Client: The target is an amidohydrolase from Planctomycetaceae: MSNPLLPDAAAVEQCQTILAHAWMVRTFVKHSQEVEDFPELMGIVRNVFDLCRAVESRVGDPPAYIHQLRKKLSKLKKASIQFANDAPLASDHTNFRQAVISIDACVRDLEAIVARFPQARPPGPAFSPAIDSSKLDTDDDPDTGD
The starting minibinder is: SDDDKEISKMYAAMQSELRKNPKFARKFAKKIVDVLRKNPDADEDELDEKLMKLIKKVGKELKSGDFDFD

Here is the predicted structure of the unmutated complex.
Amino acid sequence: MSNPLLPDAAAVEQCQTILAHAWMVRTFVKHSQEVEDFPELMGIVRNVFDLCRAVESRVGDPPAYIHQLRKKLSKLKKASIQFANDAPLASDHTNFRQAVISIDACVRDLEAIVARFPQARPPGPAFSPAIDSSKLDTDDDPDTGD
Amino acid sequence: SDDDKEISKMYAAMQSELRKNPKFARKFAKKIVDVLRKNPDADEDELDEKLMKLIKKVGKELKSGDFDFD
């Protein structure tokens, strides 16, 4: 029985298709007059670039691709929220409203793909006994025994 | 100014096609990926120039009906 929880090439292709949409947003914003007047818009431009570069080196290894995407996706989500706040201040053009909607949809769709592949359950670290922490309160002792 | 308007016009059409046409979306994504993979040492400005040229070419092919979906 195959394990449907393992990332495969089809999942990577779905991500690449979603990220193509994000590249269109990036290109539109990067080359707009508005970014010259409102450099805050560069946040989404840089974060789309950074995420795409980080995952593209792992296209041939779907588990590594999805792992890297999961790691980078929260930063893109934060950038998308900031973009939603900045874009209406920078422009009345409907293309900017559409760009905000598009990038938000990209983040949601990527989150949905990542959620299909929960991390493999690694063995807990055996080297972090609570005894070494000796303190009775929560400290930097990890919750690895949970 | 004329480049900004051209990008804006192409943007709406290309985003619409990406949503409506899975073959276009997959083919376009492969073209972007190919540029990234062929240019691993390019800085952001070099990639941006290459990707802008790609997007303009694809947008023109899509508008004229000449985009090869294979």
């Amino acid at each position: 029985m195959s394990n449907p929880l393992l990332p495969d090439a089809a999942a990577v292709e779905q991500c690449q298709t979603i990220l193509a949409h994000a590249w269109m947003v990036r290109t539109f914003v990067k080359h707009s007059q508005e970014v010259e007047d409102f450099p805050e818009l560069m946040g989404i431009v840089r974060n789309v670039f950074d995420l795409c570069r980080a995952v593209e080196s792992r296209v041939g290894d779907p588990p590594a691709y999805i792992h890297q995407l999961r790691k980078k996706l929260s930063k893109l989500k934060k950038a998308s929220i900031q973009f939603a706040n900045d874009a209406p201040l920078a422009s009345d053009h409907t293309n900017f409203r559409q760009a905000v909607i598009s990038i938000d949809a990209c983040v949601r769709d990527l989150e949905a793909i990542v959620a299909r592949f929960p991390q493999a359950r690694p063995p807990g670290p055996a080297f972090s006994p609570a005894i070494d922490s000796s303190k009775l309160d929560t400290d930097d002792d990890p919750d690895t025994g949970d | 100014s004329d480049d900004d308007k051209e990008i804006s016009k192409m943007y709406a059409a290309m985003q619409s096609e990406l949503r409506k046409n899975p073959k276009f979306a997959r083919k376009f994504a492969k073209k972007i990926v190919d540029v990234l993979r062929k240019n691993p040492d390019a800085d952001e400005d070099e990639l941006d120039e290459k990707l802008m040229k790609l997007i303009k070419k694809v947008g023109k092919e899509l508008k004229s009906g000449d985009f090869d979906f294979d």
What is the site like?

Consultant: It is mostly helical, with target Trp23, Met24, Phe28 and Phe49 offering hydrophobic surface among polar neighbours. Three binder helices and a loop cover it. All structures and outcomes here are computed, not measured.

Client: Mutations refer to the binder, and each variant is compared with the running best, initially the start. Is F28Q favourable or unfavourable?

Consultant: Strongly unfavourable, by prediction. In helix 2, binder Phe28 rests against target Ala20 and Met24. Glutamine keeps only Met24, which loses its contacts with binder Tyr11 and Gln15. The ring probably organises a hydrophobic cluster.

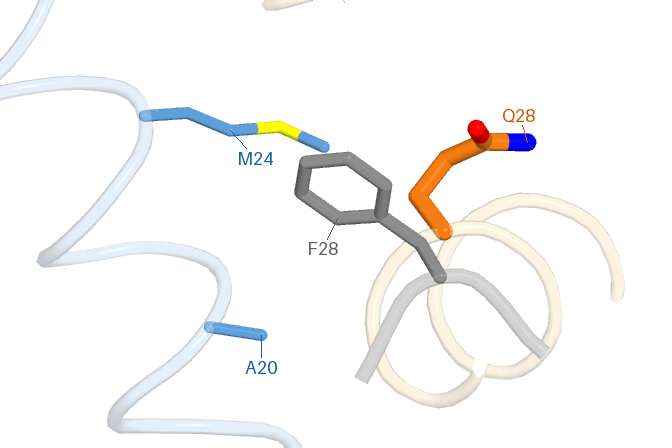
F28Q beside target Ala20 and Met24, with the old side chain gray, the new orange and target residues blue. Here and below, any dashes link polar atoms that lie close in one sampled model; a bond that most other predictions lack is treated as absent in the text.

Client: Does Y11R favour or disfavour binding?

Consultant: It is predicted to disfavour binding greatly. Binder Tyr11, in helix 1, spans target Met24, Val25, Phe28, Asn95 and Ala99. Arginine retains just Phe28 and Asn95, and binder Ser8 loses its backbone hydrogen bond to the latter. A flexible, charged chain seems ill suited to this largely nonpolar patch.

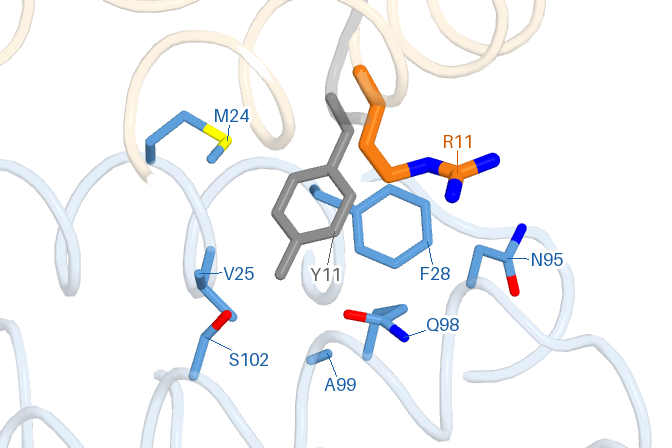
Y11R beside target Met24, Val25, Phe28 and Asn95.

Client: Is D4H+E44V a favourable change?

Consultant: It is predicted to be neutral. In helix 1, His4 sits closer than aspartate against target His31, Ser32 and Gln33, hydrogen-bonding to the His31 backbone. In helix 3, Val44 keeps target Phe49 but gives up a salt bridge to target Arg26. Gain and loss may cancel.

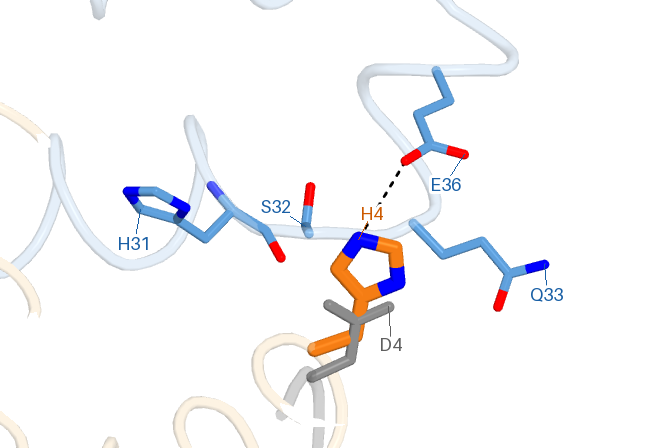
D4H beside target His31, Ser32 and Gln33.

Client: Does L51V gain or lose affinity?

Consultant: Neither; modelled affinity is conserved. Both side chains reach target Trp23 from helix 3, and binder Leu47 now touches that ring too, perhaps compensating for the shorter valine, though helix 1 sheds some contacts.

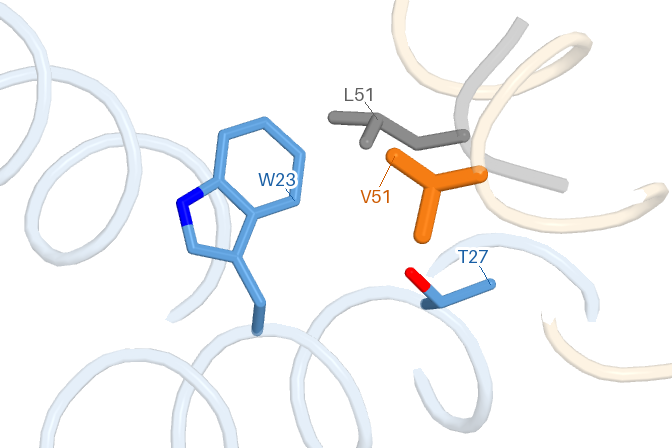
L51V beside target Trp23 and Thr27.

Client: Is V33L favourable or unfavourable?

Consultant: Neither; the prediction looks neutral. This helix 2 residue trades target Gln16 for Val59, while binder Leu36 leaves target Trp23. Packing apparently shifts without improving.

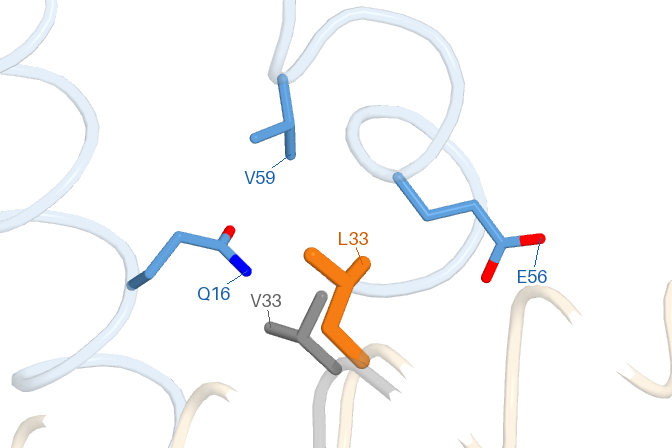
V33L beside target Gln16, Glu56 and Val59.

Client: Does Q15H+L18M favour binding or disfavour it?

Consultant: It is expected to do neither. In helix 1, His15 still touches target His21 but exchanges glutamine's hydrogen bonds there for one to target Ser102. Met18 covers target His21 and Met24 as leucine does, plausibly filling the same hydrophobic role.

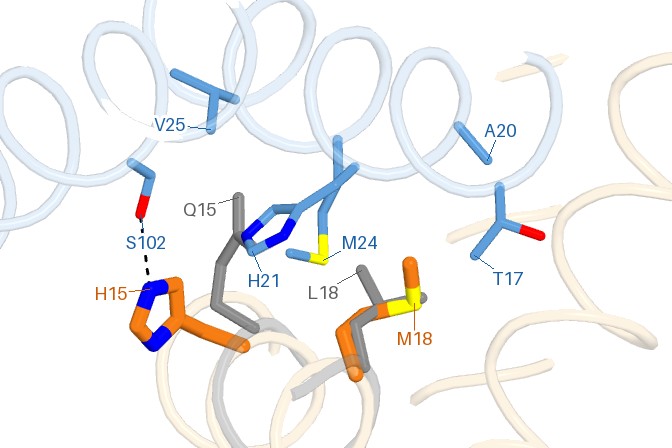
Q15H+L18M beside target His21, Met24 and Ser102.

Client: Would Y11M+I55L be favourable?

Consultant: No, the prediction is unfavourable. Met11 holds target Val25 and Phe28 but lacks tyrosine's reach to Met24, Asn95 and Ala99. In helix 3, Leu55 preserves isoleucine's contacts with target Met24 and Thr27. That suggests the missing ring matters, although neither mutation is isolated.

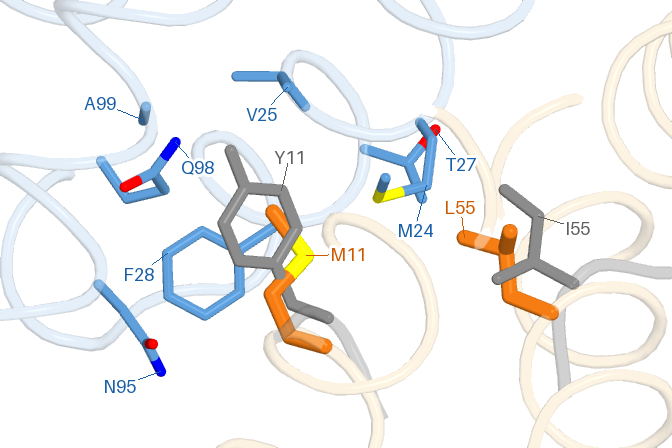
Y11M+I55L beside target Met24, Val25, Thr27 and Phe28.

Client: Does the A12L+L18N variant gain or lose affinity?

Consultant: It loses predicted affinity. In helix 1, Leu12 settles against target Asn95 and Gln98, which alanine only grazes, while Asn18 keeps target His21 but loses Met24. The lost hydrophobic contact may outweigh the added packing, but either mutation could contribute.

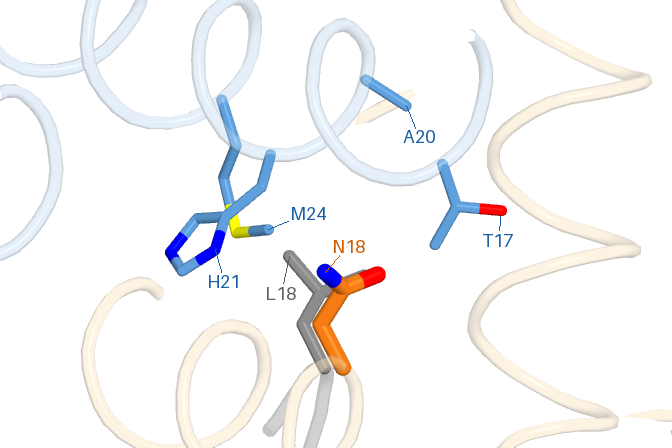
L18N beside target His21 and Met24.

Client: Is R37E favourable or unfavourable?

Consultant: Neither, as modelled. Binder Arg37, in helix 2, merely brushes target Glu56 and Val59, and glutamate brushes only Glu56. Such loose contact may be why charge reversal is tolerated.

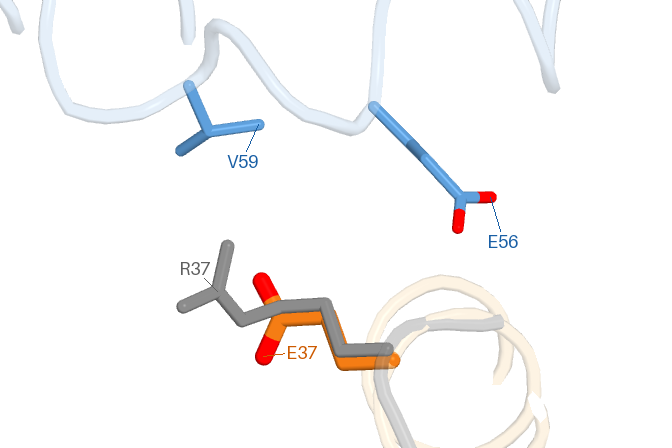
R37E beside target Glu56 and Val59.

Client: Does L47P+I55K favour or disfavour binding?

Consultant: It heavily disfavours predicted binding. Pro47 keeps leucine's contact with target Phe49 and adds Trp23, but Lys55 abandons target Met24 and Thr27 with no stable replacement. Binder Tyr11 also loses target Asn95 and Ala99. Proline may strain helix 3, and lysine brings charge to a hydrophobic spot; their effects cannot be separated.

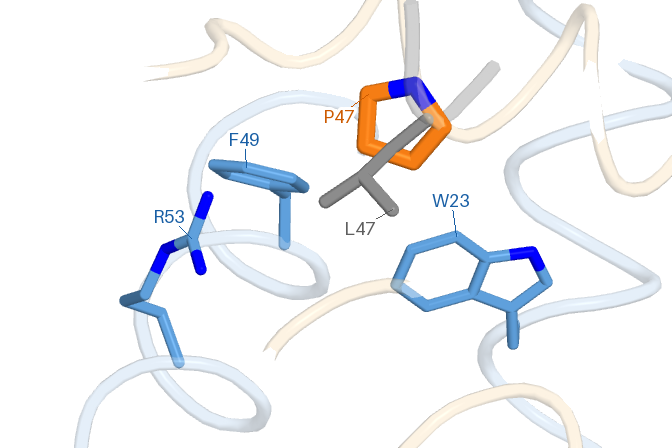
L47P beside target Trp23, Phe49 and Arg53.

Client: Is L18S a favourable change?

Consultant: No, it is computed to be very unfavourable. Binder Leu18 lies against target His21 and Met24, whereas serine scarcely reaches His21. With no other contacts changing, the likely cause is lost nonpolar bulk, which also fits the methionine and asparagine variants.

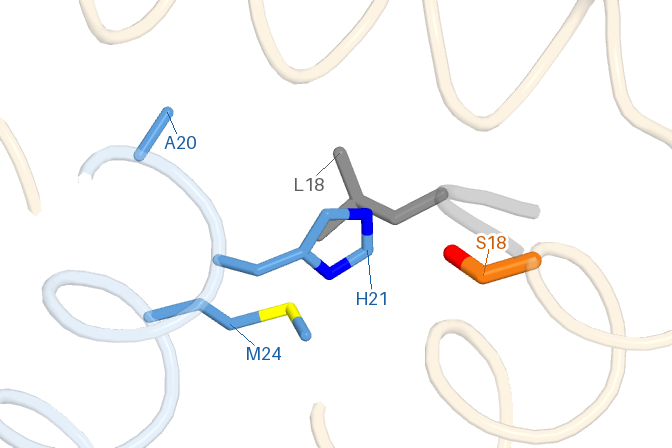
L18S beside target Ala20, His21 and Met24.

Client: Does E44Q gain or lose affinity?

Consultant: Neither; predicted affinity holds. Glutamine stays on target Phe49 and replaces the salt bridge to target Arg26 with a hydrogen bond. Together with the valine variant, this suggests the charge is dispensable.

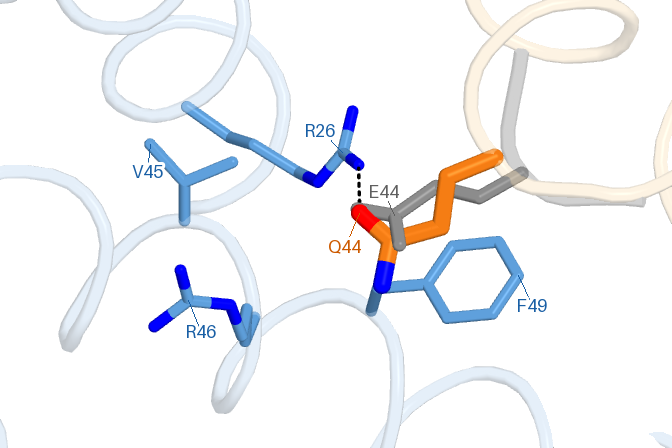
E44Q beside target Arg26 and Phe49.

Client: Is Y11Q+N39H favourable or unfavourable?

Consultant: Unfavourable, according to the prediction. Gln11 retains target Met24 and Phe28 but loses Val25, Asn95 and Ala99. In the binder's loop, His39 lacks asparagine's backbone hydrogen bond to target Arg53. Either loss could matter.

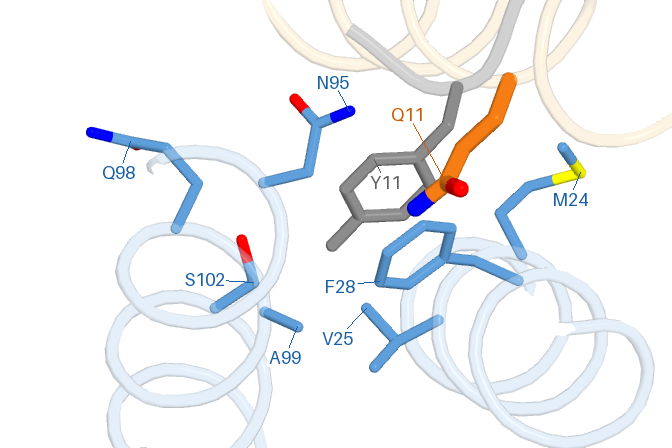
Y11Q beside target Met24, Val25, Phe28 and Asn95.

Client: Does Q15M favour or disfavour binding?

Consultant: It favours predicted binding and replaces the start as the running best. Methionine gives up glutamine's hydrogen bonds to target His21 and lies against His21 and Met24. Burying an amide costs hydration that those bonds may not repay. Elsewhere, binder Arg37 gains contact with target Val59, and the binder's Pro40 backbone hydrogen-bonds to target Arg53, which could also help.

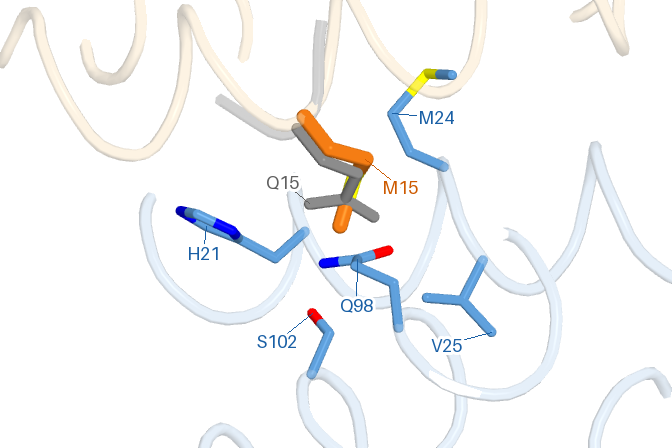
Q15M beside target His21, Met24 and Val25.

Client: With Q15M carried forward, is I7L+A29Y favourable?

Consultant: Yes, it is predicted to be favourable and becomes the running best. In helix 1, Leu7 meets target Phe28 and His31, where isoleucine touches Thr27. In helix 2, Ala29 reaches only target Gln16; tyrosine adds Leu19, Ala20, Cys52 and Glu56, hydrogen-bonding to the last. Binder Arg26 gains a salt bridge to target Glu13, though binder Phe28 and Ile32 leave target Ala20. The ring plausibly fills spare room, but credit belongs to the pair.

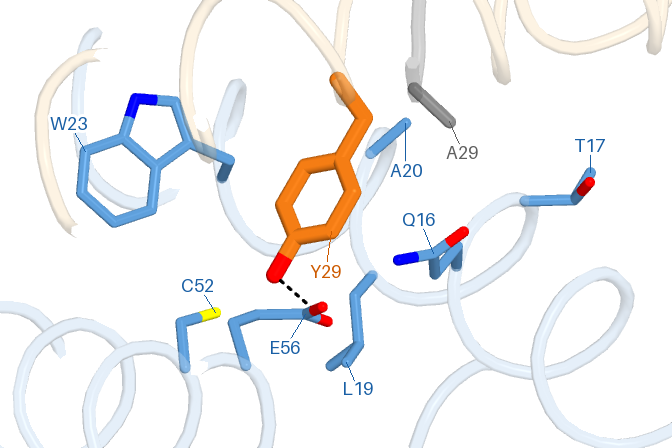
A29Y beside target Gln16, Leu19, Ala20, Cys52 and Glu56.

Client: Does adding P22Q gain or lose affinity?

Consultant: Neither; computed affinity is about the same. Proline and glutamine both just skim target Thr17 from helix 2, so little seems at stake.

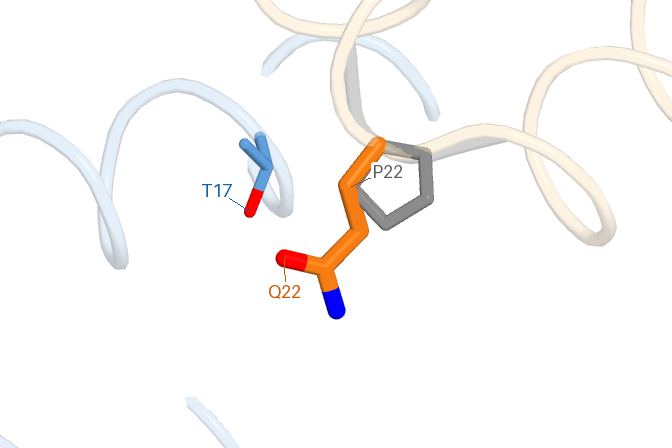
P22Q beside target Thr17.

Client: Which design is best overall?

Consultant: I7L+Q15M+A29Y, which has a confidently modelled interface and is predicted to bind far better than the start: SDDDKELSKMYAAMMSELRKNPKFARKFYKKIVDVLRKNPDADEDELDEKLMKLIKKVGKELKSGDFDFD

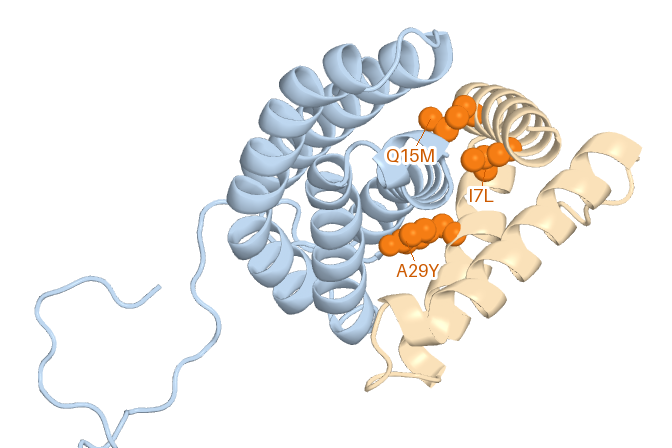
The final complex, with the target pale blue, the binder pale orange and the I7L+Q15M+A29Y side chains as orange spheres.

Client: What does this target want from a binder?

Consultant: The predictions favour hydrophobic cover around target Met24: aromatic rings at binder positions 11 and 28, methionine at 15, and sizeable nonpolar chains at 18 and 55. They also favour binder Leu7 and Tyr29 together, with tyrosine reaching target Glu56. Binder Ile32, Leu36, Leu47 and Leu51 supply aliphatic cover across target Trp23 and Phe49, while the loop backbone engages target Arg53.

Binder positions 4, 22, 33, 37, 44 and 51 tolerate the mutations tried, without predicted gain. The changes to avoid are losing the ring at 11, shrinking 18 to a polar residue, making 28 polar, and combining proline at 47 with lysine at 55.